Engineer: The target is a STAS/SEC14 domain-containing protein from Bacteroidota: MIKIIENAPDNVAAFEAVNEVTSDDFEQVVFPHVKEVVAKYDELNYLLVLNTALSDFSAGAWMQDALLGLKNISEWNRVAIVTDDETIIGFTDMFSKMMPGTFRGFKKSLYDEAMNWAAGK

The starting design is a 90-residue minibinder: ETAIEKIKKFTKEVFESGVYDVKATHEAAKKLAKELTNNPKEAEKLMDEKYNELMKAAEEYADLESESTKRLLPTLLIRLLIMAVQKYQQ

Here is the predicted structure of the unmutated complex.
Amino acid sequence: MIKIIENAPDNVAAFEAVNEVTSDDFEQVVFPHVKEVVAKYDELNYLLVLNTALSDFSAGAWMQDALLGLKNISEWNRVAIVTDDETIIGFTDMFSKMMPGTFRGFKKSLYDEAMNWAAGK
Amino acid sequence: ETAIEKIKKFTKEVFESGVYDVKATHEAAKKLAKELTNNPKEAEKLMDEKYNELMKAAEEYADLESESTKRLLPTLLIRLLIMAVQKYQQ
């Protein structure tokens, strides 16, 4: 399940993944909310807190995540991934080096720092 | 057919196949990146360099035999494809 983080800054599309994550979570929650933020700010600052395991993402969810990237190819600004999963941290570290200032991984203990960074603070 | 439509079609084919062969996916994504950009030599170099970095990270941080890793790696390759096209598209 994906939930919107309601108290996030207005210019950040912020989400929490909990338990099983499906294609419907992207279609019903992520895509509409991202569309709203992009419509208002003409850029996409994105934050995802992973309170679930990668094994809890369906194949359809993985496909929809890739399509999210494509749908917003011109709008991506900052992407924050908040997780304690060392596999994900390793991959976010790689992407951070490839795209300095655009993609960062954060431990869950640094959630407030992740949100401030995504918002441009 | 636009670059976005071709990448979308490629994405669906990867996940619908169920095979998740990361090496084959990389070769197909690289071919597509070369086709979709104005700088095919640089797109090829970027795709190869980032594939090698991705596989190094996977060996260090992931269980390459797990179903989660098998789904994750093609997803990341598709994001690398999108990045290469964005960077080298006109």

What is the site like?

Analyst: Mostly helical and hydrophobic. One target stretch carries Trp62, Met63, Ala66, Leu67, Leu70 and Ile73, another Phe91, Met94, Phe95 and Met98. Polar residues include Ser55, Asp65 and Thr87. Every structure and outcome here is computed rather than measured.

Engineer: The start is our first template, with no reliable placement and so no contacts to assign. Would L54V and A58P in binder helix 3, with S68R in a loop, be a gain or a loss for binding?

Analyst: A predicted loss. The variant finds no reliable placement either. Proline may disturb the helix, but no contacts explain the result.

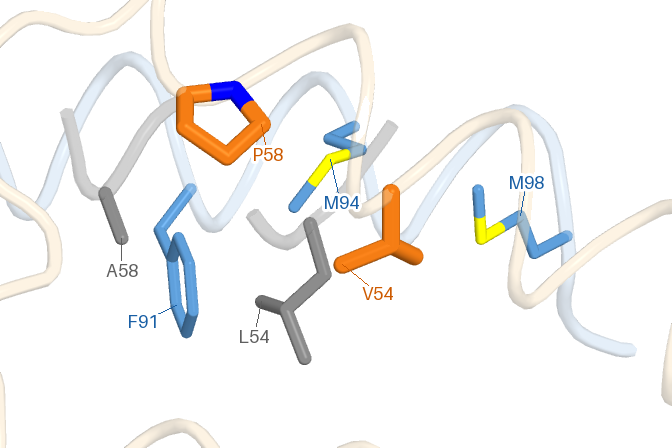
L54V and A58P near target Phe91, Met94 and Met98, with old side chains gray, new ones orange and target residues blue. Here and below, any dashes link polar atoms that lie close in one sampled model; the text goes by what most predictions agree on, which may be fewer bonds.

Engineer: From the same unplaced template, what consequence do K50M in helix 3 and L76K in helix 4 have?

Analyst: Predicted binding becomes weaker, and the pose remains uncertain. Lysine might be unwelcome on a hydrophobic face, though that is conjecture.

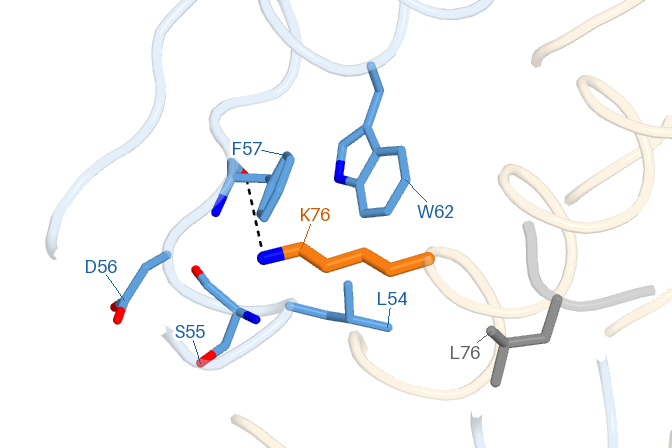
L76K, with the old binder laid onto the new pose, near target Leu54, Ser55, Phe57 and Trp62.

Engineer: Again without prior contacts, any binding penalty from T11I in helix 1 and Q86K in helix 4?

Analyst: None; it's a predicted bonus, and this becomes the template. A credible pose appears, with Ile11 against target Ala66, Leu67 and Leu70. Lys86 touches target Ile73 and hydrogen-bonds to its backbone. Isoleucine plausibly suits that greasy patch better than threonine, but the changes share the credit.

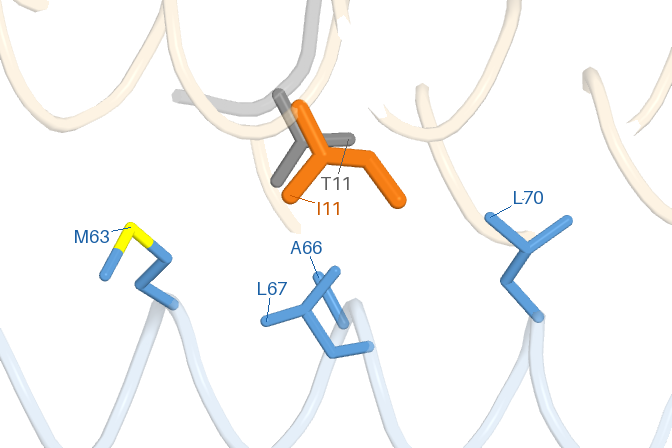
T11I beside target Met63, Ala66, Leu67 and Leu70.

Engineer: Binder Ile4 touches target Leu70 and Ile73, while Leu72 in helix 4 meets target Leu54, Trp62 and Phe91. How's binding affected by I4V and L72P?

Analyst: It isn't, really, in the prediction, so the template stays. Val4 keeps only Leu70 and Pro72 only Trp62. Binder Thr75 picks up contacts, including a hydrogen bond to the Trp62 backbone, which may compensate.

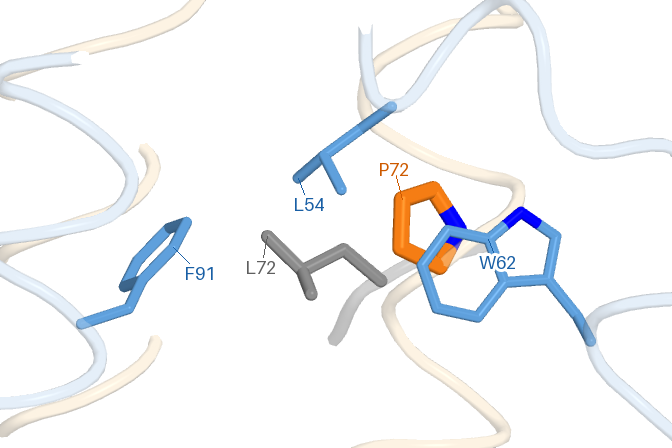
L72P beside target Leu54, Trp62 and Phe91.

Engineer: Binder Phe15 rests on target Trp62 and Met63, and binder Leu54 on Phe91 and Met94. Would F15H with L54F be a gain or a loss?

Analyst: A modelled loss, with no dependable pose left. Histidine brings polarity to a hydrophobic contact, and phenylalanine may crowd position 54. Either could be responsible.

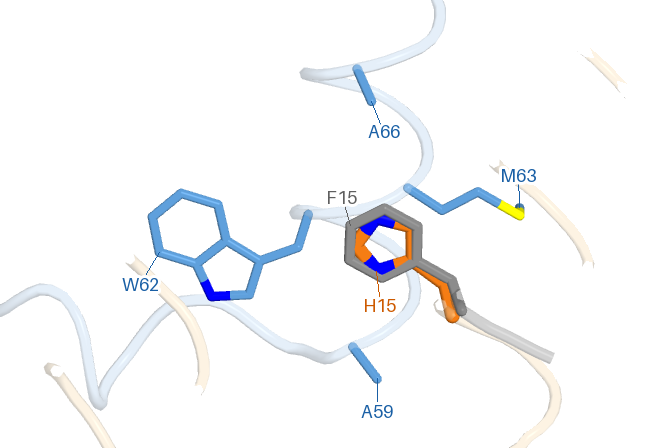
F15H near target Trp62, Met63 and Ala66.

Engineer: Besides Phe15 on that same patch, binder Ile7 touches target Leu70, and Glu53 touches Met94. What consequence do I7L, F15A and E53D have?

Analyst: Expected binding weakens, and the placement again becomes uncertain. Both variants that replace Phe15 fare badly, suggesting its large nonpolar ring matters, though neither isolates it.

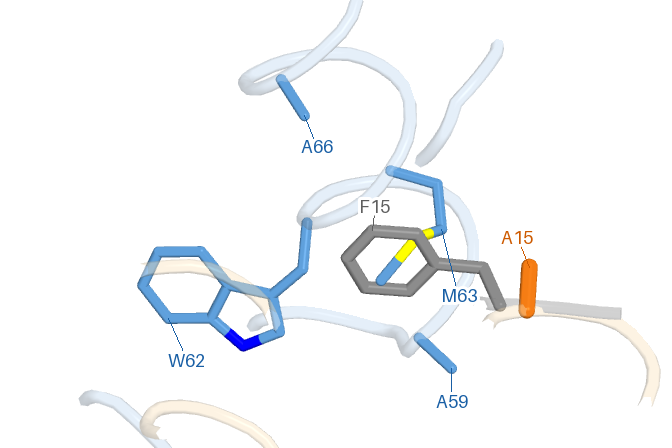
F15A near target Trp62, Met63 and Ala66.

Engineer: Binder Ile4 lies against target Leu70 and Ile73, and Lys12 grazes Met63. Any penalty from I4L and K12R?

Analyst: None predicted, and no bonus either, so neither is kept. Both preserve their contacts, as similar side chains often do, and binder Arg79 additionally reaches target Phe95.

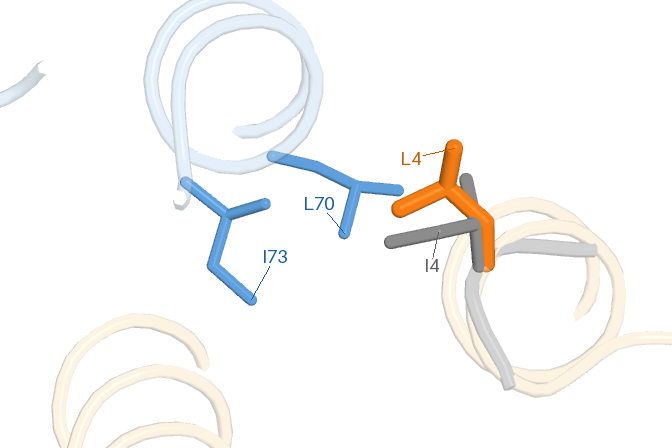
I4L beside target Leu70 and Ile73.

Engineer: Binder Tyr61 touches target Gly90 and hydrogen-bonds through its own backbone to Thr87. Thr75 touches Trp62. How's binding affected by Y61Q and T75M?

Analyst: Hardly at all, by prediction, and the template stands. Gln61 only brushes Gly90 and Phe91, while Met75 spreads over Trp62, Asp65 and Ala66. That wider coverage may offset contacts lost along binder helix 3.

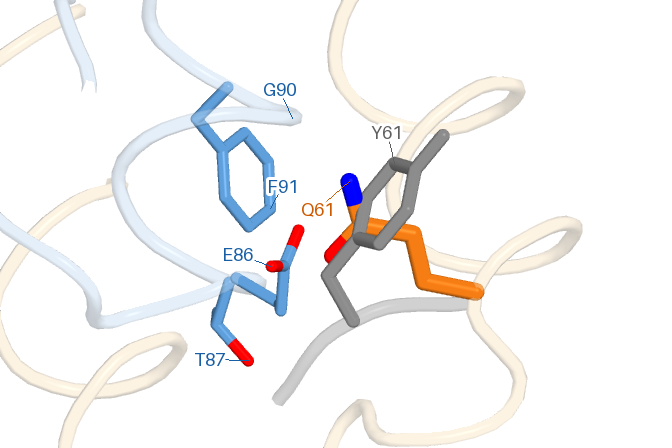
Y61Q near target Thr87, Gly90 and Phe91.

Engineer: Tyr61 still has those contacts, and binder Met83 meets target Met99. Would Y61N with M83Y be a gain or a loss?

Analyst: Neither one, as modelled, so both are dropped. Asn61 only skims Thr87, and Tyr83 retains Met99. The ring at 61 seems dispensable in this template.

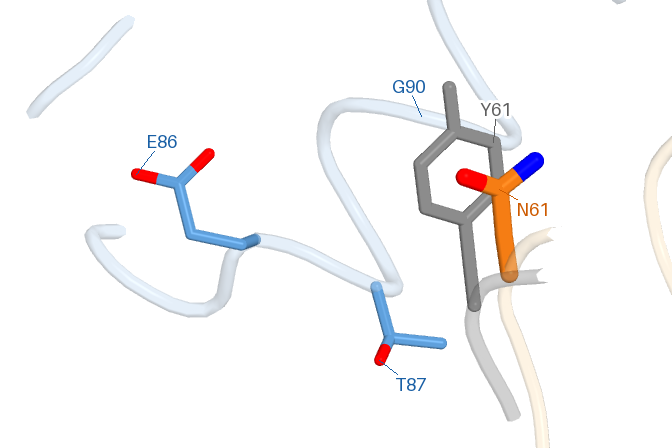
Y61N near target Glu86, Thr87 and Gly90.

Engineer: Ser68 in the binder's loop touches target Leu54 and Ser55, and binder Leu80 touches Phe95 and Met98. What consequence do S68D and L80F have?

Analyst: Predicted binding becomes stronger, and both enter the template. Asp68 hydrogen-bonds to the side chain and backbone of Ser55, while Phe80 keeps the leucine's partners. The new bonds may anchor the loop despite the like charge of target Asp85 nearby, although the larger ring could also contribute.

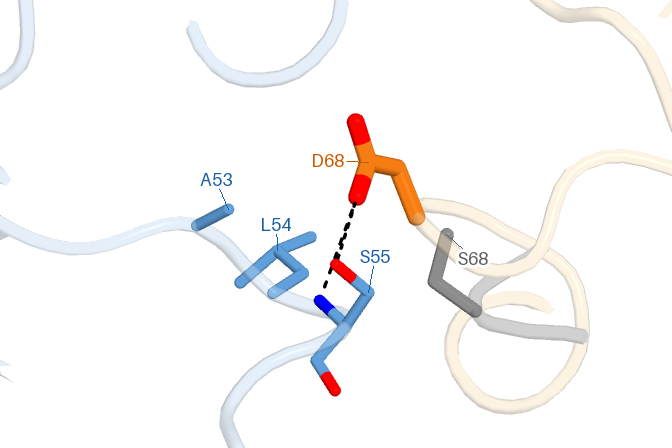
S68D beside target Ala53, Leu54 and Ser55.

Engineer: Binder Lys8 grazes target Leu67 and Leu70, Glu67 grazes Ser55, and Met83 sits against Met99. Any penalty from K8F, E67N and M83L?

Analyst: Yes, a large predicted penalty, and the pose is no longer trustworthy. Such modest contacts don't explain so big a drop. We keep the template.

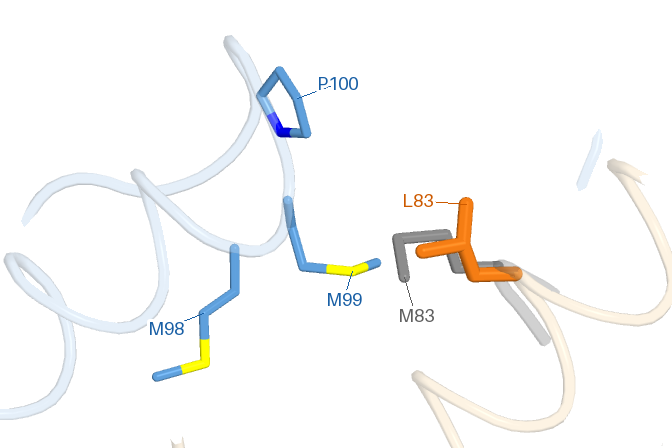
M83L near target Met98, Met99 and Pro100.

Engineer: Take those light contacts of binder Lys8 and Glu67 again, plus Tyr61 at target Thr87 and Gly90. How's binding affected by K8P, Y61A and E67K?

Analyst: Very negatively, in the prediction, with no settled placement. Proline could break helix 1, and Tyr61 has tolerated other replacements, but the three effects cannot be separated.

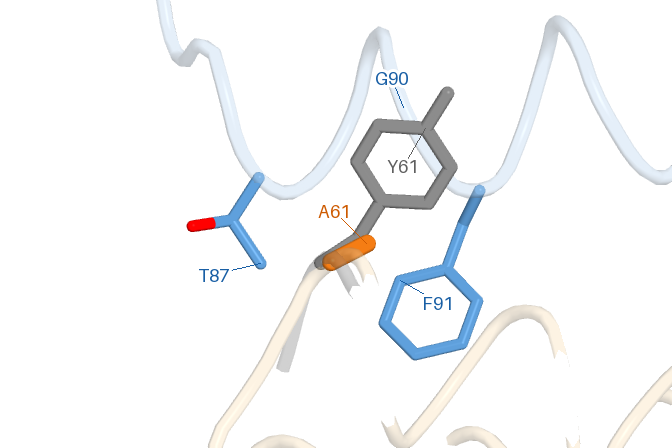
Y61A near target Thr87, Gly90 and Phe91.

Engineer: Binder Lys8 skims the two target leucines, and Asp68 bonds to Ser55. Would K8V with D68Q be a gain or a loss?

Analyst: A large computed loss, again without a reliable pose. Glutamine may fit Ser55 poorly. Yet all three variants replacing Lys8 fall sharply, so that lysine may matter more than its contacts suggest. It never changes alone.

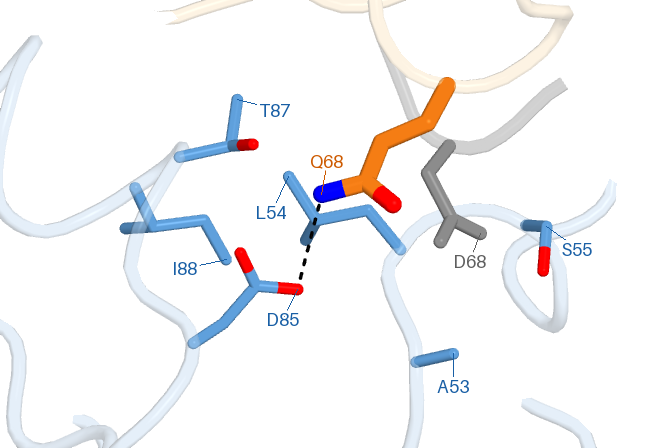
D68Q near target Leu54, Ser55 and Asp85.

Engineer: Binder Glu53 now touches target Met98, and Ala57 nestles against Phe91 and Met94. What consequence do E53N and A57K have?

Analyst: Modelled binding becomes weaker, so neither is kept. Asn53 retains Met98, but Lys57 and binder Leu73 both lose Phe91, and Asp68 loses a bond to Ser55. A long, charged side chain probably fits badly where alanine sat.

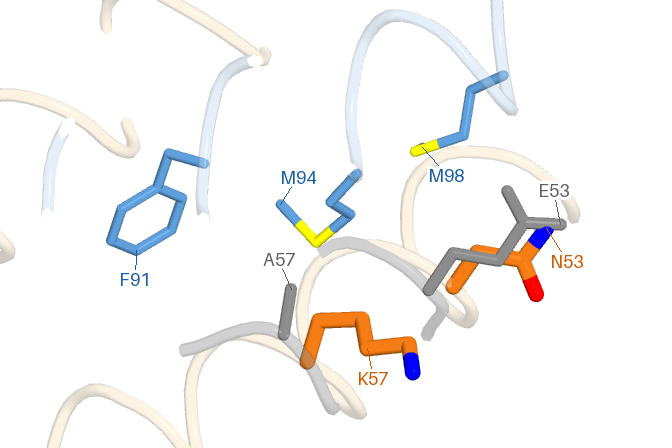
A57K and E53N beside target Phe91, Met94 and Met98.

Engineer: Binder Lys50 touches target Met98, Thr75 touches Trp62, and Leu76 meets Phe91 and Phe95. Any penalty from K50M, T75L and L76Y?

Analyst: None; it's a large predicted bonus, and all three join the template. Met50 keeps Met98, Leu75 covers Trp62 and Ala66, and Tyr76 lies against both phenylalanines. Fuller hydrophobic packing probably outweighs two hydrogen bonds lost elsewhere. K50M also appeared in a losing variant, alongside L76K, so its own worth is unclear.

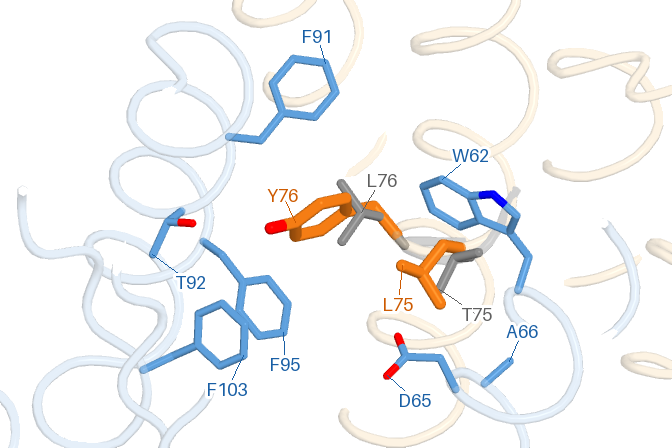
L76Y and T75L near target Trp62, Ala66, Phe91 and Phe95.

Engineer: Binder Ala62 touches target Phe91. Arg79 forms a salt bridge with Asp65 and touches Phe95 and Phe103, while Met83 meets Phe95 and Met99. How's binding affected by A62G, R79D and M83Y?

Analyst: Negatively, by prediction, so the template holds. Gly62 only brushes Thr87, Asp79 keeps just Phe95, and Tyr83 just Met99. Replacing the salt bridge with an acid near Asp65 is a plausible cost, as is losing the Phe91 contact.

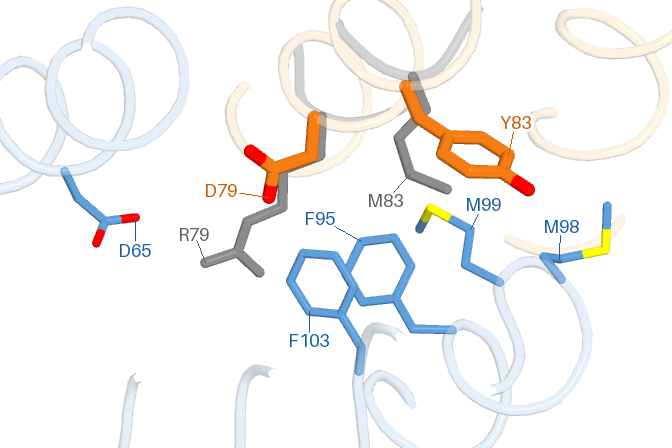
M83Y and R79D near target Asp65, Phe95, Met99 and Phe103.

Engineer: Binder Leu73 touches target Phe91, Leu75 covers Trp62 and Ala66, and Tyr76 meets Phe91 and Phe95. Would L73Y, L75Y and Y76M be a gain or a loss?

Analyst: A predicted gain, and they are carried forward. Tyr73 keeps Phe91, Tyr75 spans Trp62, Asp65 and Ala66, and Met76 retains Phe95. Asp68 regains a bond to Ser55, while Arg79 loses its salt bridge. The rings may cover the surface better in this arrangement, but no single change can claim the credit.

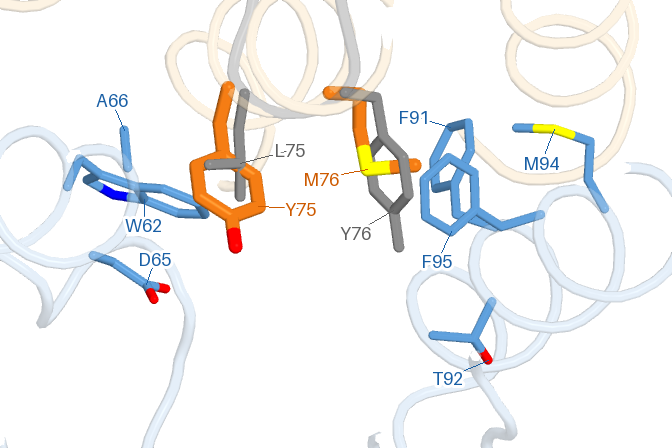
Y76M and L75Y near target Trp62, Asp65, Phe91 and Phe95.

Engineer: Which design is best overall?

Analyst: That last variant, predicted to bind far better than the start, with a confidently modelled interface: ETAIEKIKKFIKEVFESGVYDVKATHEAAKKLAKELTNNPKEAEKLMDEMYNELMKAAEEYADLESEDTKRLYPYMLIRFLIMAVKKYQQ

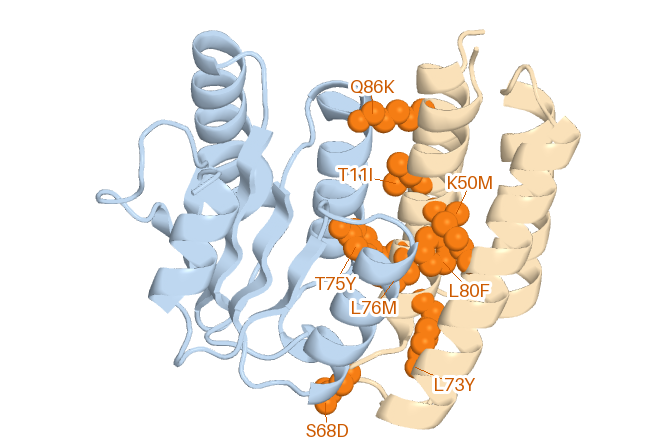
The final complex, with the target pale blue, the binder pale orange and side chains that differ from the start as orange spheres.

Engineer: So what does this target want from a binder?

Analyst: The predictions favor broad hydrophobic coverage. In binder helix 1, that means aliphatic residues at 4, 7 and 11 against target Leu70, and Phe15 against Trp62 and Met63. Helix 3 offers Met50, Leu54 and small alanines at 57 and 58 to the target's Phe91, Met94 and Met98 patch. Helix 4 supplies bulky nonpolar or aromatic side chains: Leu72, Tyr73 and Tyr75 around target Trp62 and Phe91, then Met76, Phe80 and Met83 against Phe95.

At the edges, they favor hydrogen-bonding partners: binder Asp68 for target Ser55, and Arg71 and Lys86 for the backbones of target Phe57 and Ile73. They argue against replacing binder Lys8 or Phe15, putting lysine at 57 or 76, or placing an acid at 79. Each preference is tentative, because every variant combines several changes.